# Reading a minibinder's interface with oyster MAGI1

The surface this binder covers runs along a helix near the target's C-terminus and continues onto the strand that follows it. Both stretches are rich in leucine and valine. The target comes from membrane-associated guanylate kinase, WW and PDZ domain-containing protein 1 (MAGI1) of the Pacific oyster, Crassostrea gigas.

Target sequence: MEFTITLQQLETGFGFRIIGGTEEGSQVSVGHIVPNGSADLDGRLRTGDEITHVDGQNVINSSHHHVVSLMRLAGQRGHVTLGVRRRVLGVVSVNLLRCVTVVKE

Starting binder: SRHRAELHVSAEELMRFVRQAGGEERLMRELRPLLIRNFRREVGLSLREAERLASSVERQARAILAAAAQ

In silico complex, binder last:
């Protein structure tokens, strides 16, 4: 399932964290969505969604660092258009990961 | 120092995740690499330690599911 969204920048930026990337051997994806931030208010993004494009640039198999720099450039313009790909397993796995805590003994 | 991982999820919610993933084995197969990456990057653990904790999380999930399946 693939779709495209455009988000406007708010005081909290675009309102979601980017996780993954080639540094981790995974596709760049949507992590935490900030309550009442741009992504949350838009309502279409979900945690675990893979990001395939940022403002028309293909970011499949891209580094986390590269995607963050593209998002920073989008912030200078005040909006971002994202290509998004949703996999059921990816969304479930990221949501389950959030149920895990690490305790130092 | 040693680390341990705790899985905080209800049986009902975990069963919902399993259904959404298309099976317990499919869920675990997708989850394991994410766990390892998270433990190494966000916690700073060695690969060996990250694998140990990932296996622990898997065991906890399977135990919850086994208890719920009666």
């Amino acid at each position: 399932m693939e779709f495209t969204i455009t988000l406007q920048q708010l005081e909290t930026g675009f309102g979601f964290r980017i996780i993954g990337g080639t540094e981790e051997g995974s596709q760049v994806s949507v992590g935490h969505i900030v309550p009442n931030g741009s992504a949350d208010l838009d309502g279409r993004l979900r945690t675990g969604d893979e990001i395939t494009h940022v403002d028309g640039q293909n970011v499949i198999n891209s580094s986390h660092h590269h995607v963050v720099s593209l998002m920073r450039l989008a912030g200078q313009r005040g909006h971002v258009t994202l290509g998004v790909r949703r996999r059921v397993l990816g969304v479930v796995s990221v949501n389950l990961l959030r149920c895990v805590t690490v305790v130092k003994e | 120092s040693r680390h341990r991982a705790e899985l905080h999820v209800s049986a009902e919610e975990l069963m919902r995740f399993v259904r959404q993933a298309g099976g317990e084995e499919r869920l675990m197969r997708e989850l394991r690499p994410l766990l390892i990456r998270n433990f190494r990057r966000e916690v700073g653990l060695s690969l060996r330690e990250a694998e140990r904790l990932a296996s622990s999380v898997e065991r906890q999930a399977r135990a919850i599911l086994a208890a719920a399946a009666q």

The 70-residue binder pairs a short strand with the target's strand, and its three helices supply side-chain contacts. All structures and binding effects here, however believable, are computed rather than measured. Every mutation is in the binder, and each variant is compared with the baseline, the best design so far, which changes only where stated.

## The paired strands and their surroundings

What happens when R4F, V43A and L53Q are combined?

Prediction: The variant is a poorer predicted binder, with no dependable pose. In the baseline, the binder's Arg4 forms a salt bridge with target Glu105, while its Val43 and Leu53 rest on target Val102. Losing the charge and the hydrophobic cover could each contribute.

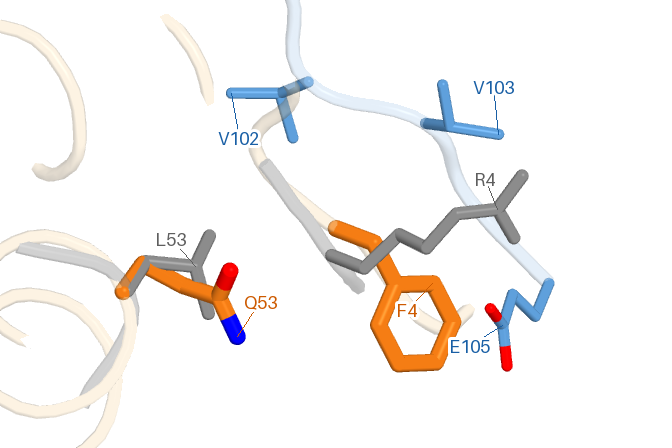
R4F and L53Q near target Val102, Val103 and Glu105, with old side chains gray, new ones orange and target residues blue. Only one of the repeated predictions is pictured each time, with dashes for its possible hydrogen bonds; some don't hold up in repeat predictions, and the text doesn't count them.

How does N38H, in the second helix, compare?

Prediction: Predicted affinity is about the same. Histidine touches target Leu97 as asparagine did, although the binder's Leu35 loses that contact. Position 38 seems to accept either polar side chain.

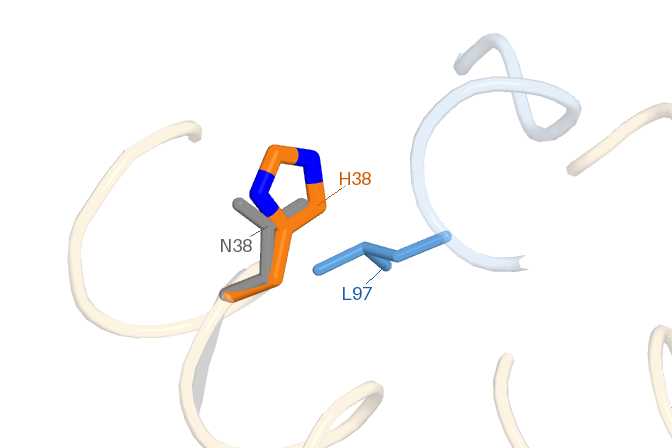
N38H beside target Leu97.

What do A5G, E6R and L7R do to the strand?

Prediction: Predicted affinity is far lower, and the complex cannot be modelled reliably. The binder's Glu6 shared a backbone hydrogen bond with target Thr101, and its Leu7 lay against target Cys99. Flexible glycine may loosen the strand, and arginine is an unlikely substitute in leucine's nonpolar contact.

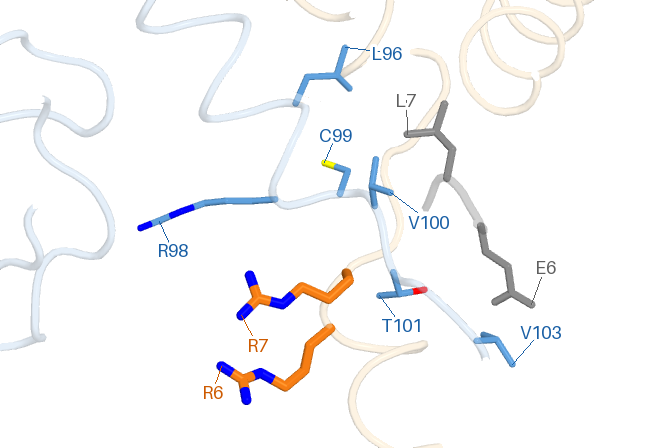
E6R and L7R near target Cys99, Val100, Thr101 and Val103.

What about H3Y and E6Y in the strand, with R48A in the third helix?

Prediction: Predicted affinity barely moves. The binder's Tyr3 keeps histidine's contacts with target Val102 and Lys104, and its Tyr6 still bonds to target Thr101 and touches Val103. Binder position 48 has no steady contact either way. Backbone pairing needs no particular side chain, which may explain the tolerance.

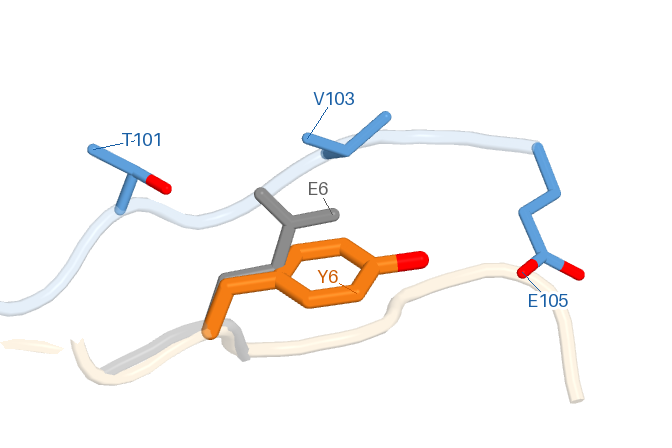
E6Y with target Thr101, Val103 and Glu105.

How does the binder fare with E6N, A21R and L34K?

Prediction: It is a much poorer predicted binder and has no clear placement. Its Ala21 grazed target Leu89 and its Leu34 touched target Ser93, so two long, charged side chains arrive beside the target helix. They may suit it badly, though a contribution from E6N cannot be excluded.

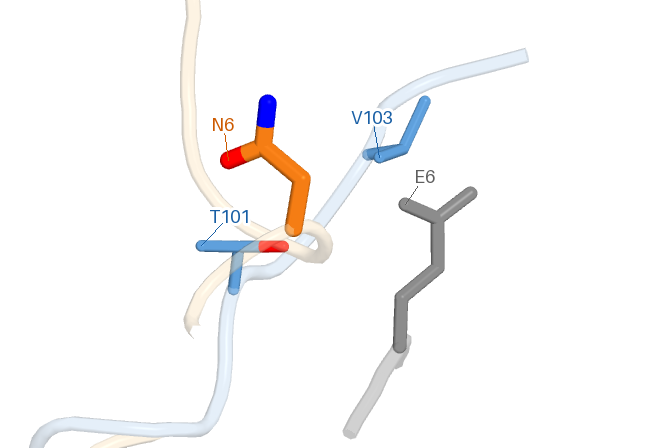
E6N near target Thr101 and Val103.

What follows from E6R, R26Q and L27R?

Prediction: Predicted affinity is much lower, and no trustworthy pose emerges. The binder's Arg26 only brushed target Leu89, but its Leu27 sat against target Leu96. Putting a charge into that leucine pair is a plausible cause, although the three mutations are not separated.

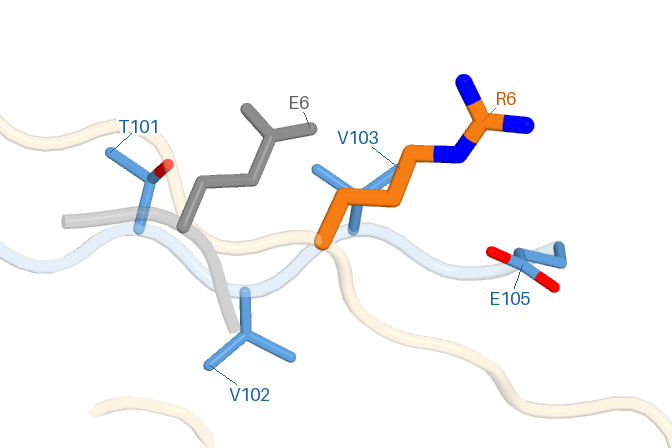
E6R near target Thr101, Val102, Val103 and Glu105.

What does E6Q do alone?

Prediction: Predicted affinity is essentially unchanged. Glutamine keeps the backbone bond to target Thr101, while binder positions 4 and 6 both lose side-chain contact with target Val103. The negative charge at position 6 appears dispensable.

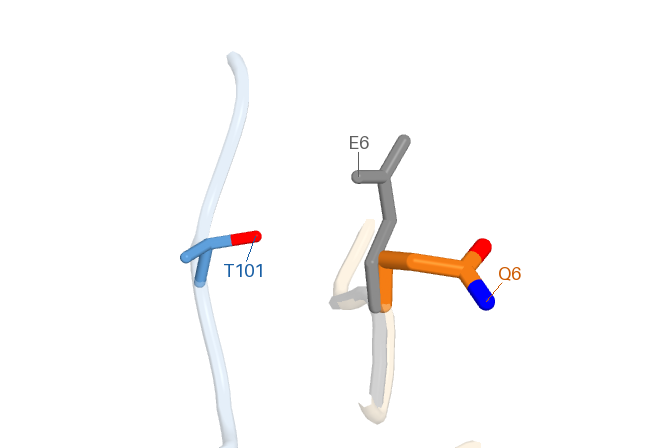
E6Q opposite target Thr101.

## The faces of the binder's helices

What is the effect of R37S in the second helix?

Prediction: The variant is a far better predicted binder and becomes the baseline. Arginine had no steady target contact, whereas serine hydrogen-bonds to the backbone of target Gly20 and touches Glu24. The binder's Leu27 and Glu30 also reach target Ser93, though Glu30 now lies near the like-charged target Glu50. A short polar side chain probably lets the helix settle against this additional patch.

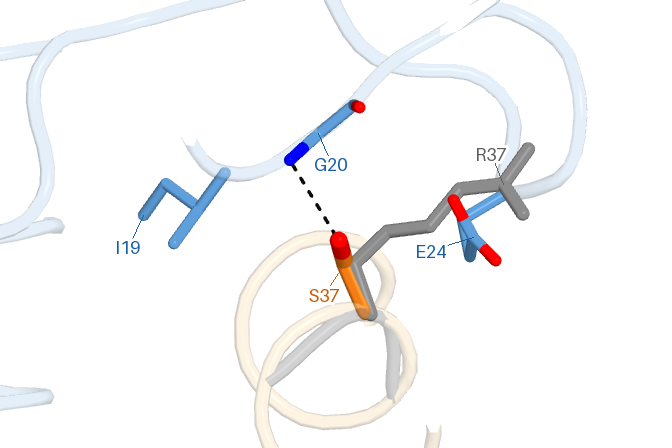
R37S with target Ile19, Gly20 and Glu24.

Does F17H, in the first helix, make a difference?

Prediction: Predicted affinity is lower. Phenylalanine covered target Val92, Asn95 and Leu96, and histidine loses Asn95. The binder's Leu27 also parts from target Ser93, and its Pro33 from target Glu24. The smaller, more polar ring likely covers this mostly hydrophobic surface less well.

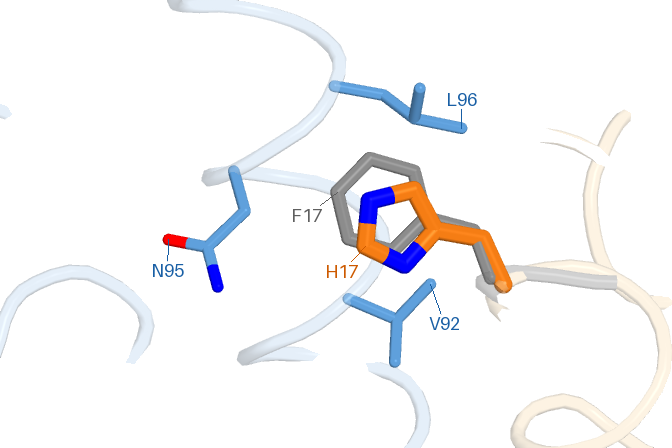
F17H against target Val92, Asn95 and Leu96.

How do L31F, L35A and N38S work together?

Prediction: Predicted affinity is higher, and all three enter the baseline. The binder's Phe31 keeps leucine's contacts with target Leu96 and Leu97 and adds Ser93. Its Ala35 now barely reaches target Leu97, while its Ser38 still touches it. Nearby, binder Leu34 gains target Ser26 and binder Ser37 gains target Ile19, though binder Leu14 leaves target Leu96. One larger side chain with two smaller ones may seat the helix better, but none can be credited alone.

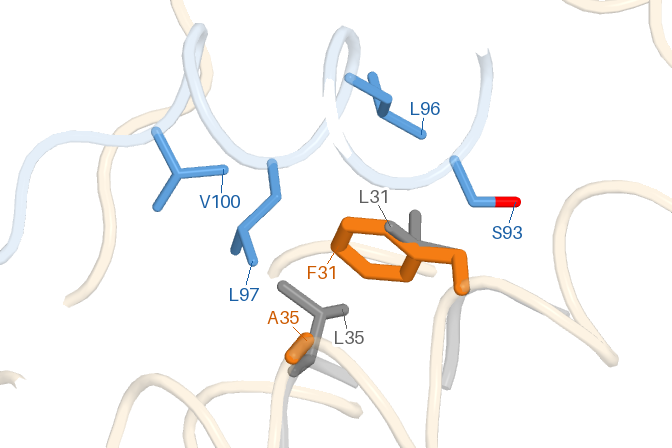
L31F and L35A with target Ser93, Leu96, Leu97 and Val100.

What comes of L34M?

Prediction: This is a poorer predicted binder. Leucine touched target Ile19 and Ser26; methionine keeps Ile19 but trades Ser26 for Ser93 and Val94. Meanwhile, the binder's Phe31, Pro33 and Ser38 each lose a contact. The longer, flexible side chain may disturb its neighbors' fit.

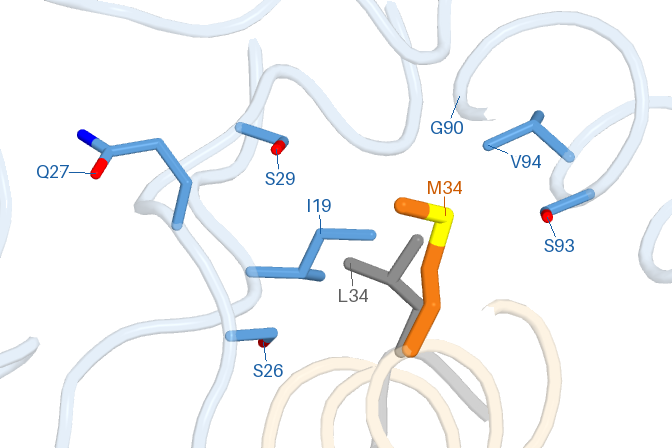
L34M among target Ile19, Ser26, Ser93 and Val94.

## The strand, its adjoining loop and the second helix

Where do E6D, A35D and R41Q leave the design?

Prediction: Predicted affinity is far lower, with the binder's position left uncertain. The baseline's Arg41 forms a salt bridge with target Glu24, bonds through the backbone to target Arg17 and touches His64. Glutamine cannot make the salt bridge, and A35D puts a charge by target Leu97. Either could matter, as could aspartate's weak preference for strands at position 6.

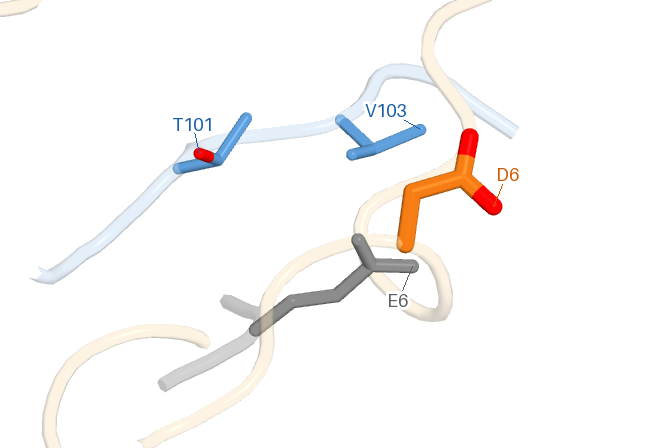
E6D near target Thr101 and Val103.

How does the loop respond to H8V?

Prediction: The variant is a comparable predicted binder. Valine preserves the backbone bond to target Cys99. The binder's Glu42 gains salt bridges with target Arg17 and Arg98, while its Glu6, Phe31 and Arg41 each lose an interaction, so gains and losses may cancel.

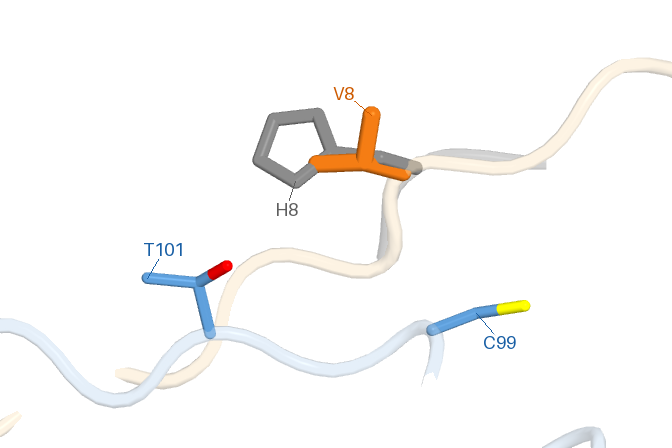
H8V with target Cys99 and Thr101.

What happens with E6R, L27Y and F39Q?

Prediction: Predicted affinity is much lower, and the model offers no credible pose. The binder's Leu27 fitted against target Val92, Ser93 and Leu96, and its Phe39 spanned target Leu97, Val100 and Val102. Tyrosine may crowd the first site, and glutamine removes aromatic cover from the second. E6R is never tried alone, so its share is unknown.

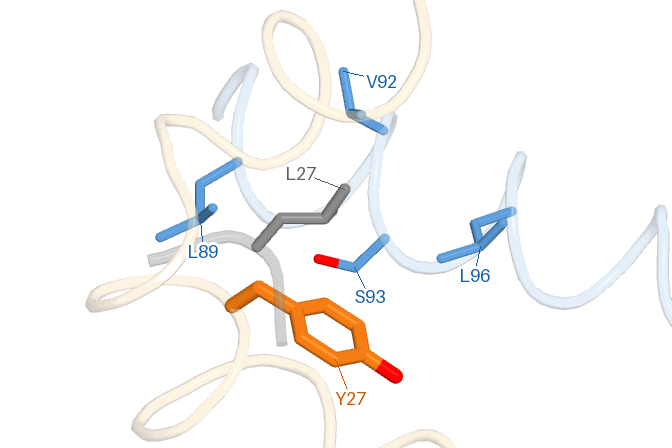
L27Y near target Leu89, Val92, Ser93 and Leu96.

What does V9A do in the loop?

Prediction: The variant is a far poorer predicted binder. Alanine still touches target Cys99, so the local contact does not explain the drop. The binder's Glu30, Pro33 and Leu34 lose target Ser93, Glu24 and Ser26, respectively. Valine may help hold the binder's shape, and with it the position of the second helix.

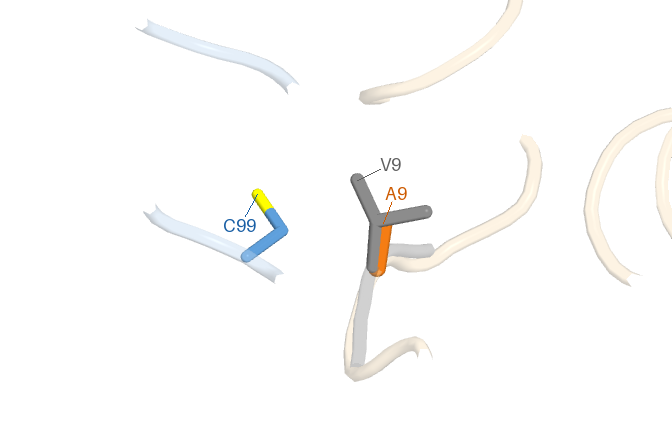
V9A beside target Cys99.

## Side-chain shape across the interface

How do R4Q, L34F and A35L compare with the baseline?

Prediction: Predicted affinity is far lower. The binder's Gln4 keeps its backbone bond to target Val103 but loses the salt bridge with Glu105. Its Phe34 adds target Ser29, Ser93 and Val94, and its Leu35 regains target Leu97, yet its Leu27 and Phe31 each lose a contact. The added bulk may displace the helix, and the missing charge may also count.

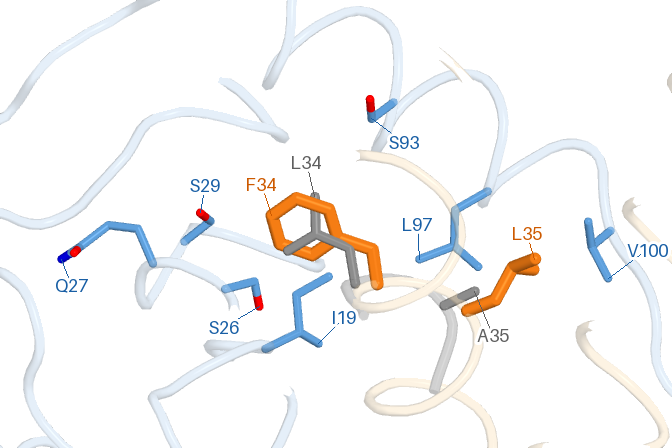
L34F and A35L with target Ile19, Ser26, Ser29, Ser93 and Leu97.

What results from A5V, R26N and R41P?

Prediction: The design is a much poorer predicted binder. Its Val5 now rests on target Val100 and Val102, and its position 26 still only skims target Leu89. Proline at 41 touches target His32 but gives up arginine's interactions with target Arg17, Glu24 and His64. Proline also disrupts helical hydrogen bonding, making it the likeliest, though unproven, cause.

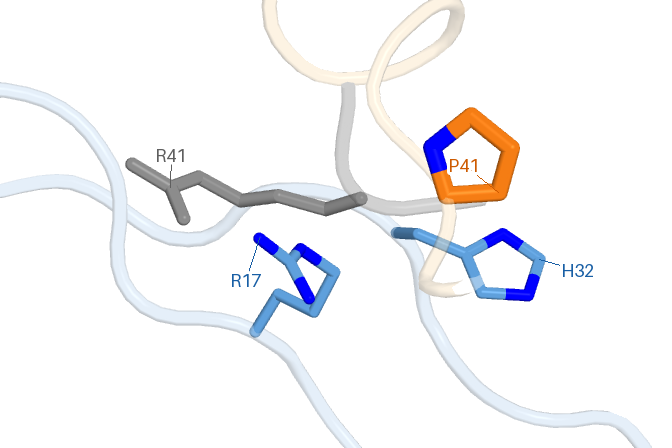
R41P with target Arg17 and His32.

What is the outcome of E6L, L7V and S37R?

Prediction: Predicted affinity is far lower. The binder's Leu6 keeps glutamate's contacts, but its shorter Val7 hardly reaches target Cys99. Arginine at 37 again finds no steady partner, forfeiting serine's contact with target Ile19 and its hydrogen bonds to Gly20 and Glu24. This fits the large effect of R37S alone, though L7V may add to the loss.

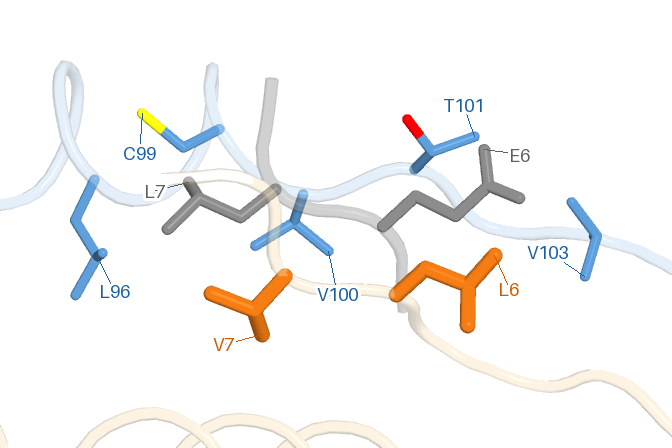
E6L and L7V along target Cys99, Val100, Thr101 and Val103.

## What the target wants from a binder

The best design carries L31F, L35A, R37S and N38S. It is a far better predicted binder than the starting design, and its interface is modelled with confidence.

Final binder: SRHRAELHVSAEELMRFVRQAGGEERLMREFRPLAISSFRREVGLSLREAERLASSVERQARAILAAAAQ

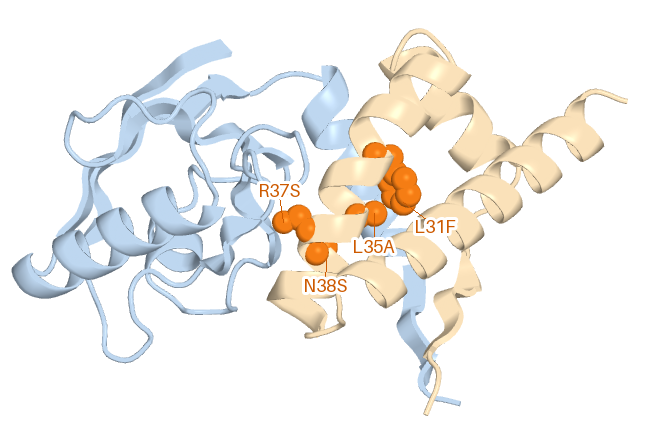
The whole final complex, with the target pale blue, the binder pale orange and side chains that differ from the start as orange spheres.

The predictions favor a binder strand paired through its backbone with the target from Cys99 to Glu105. Binder position 6 tolerates glutamine or tyrosine, and position 8 valine. Val9 is preferred to alanine, and Arg4 and Leu7 seem worth keeping, though they change only alongside other mutations.

They also favor hydrophobic cover: binder Phe17, Leu27 and Phe31 over target Val92, Leu96 and Leu97, and binder Phe39, Val43 and Leu53 around target Val102. Leucine is preferred at binder position 34, and small residues at 35 and 38 work in company with Phe31.

The clearest predicted gain comes from a small hydrogen-bonding serine at binder position 37, facing target Ile19, Gly20 and Glu24, with binder Arg41 supplying a salt bridge nearby. The predictions argue against arginine at 37, longer or bulkier residues at 34 and, less directly, proline at 41 or charged and polar replacements in the hydrophobic contacts.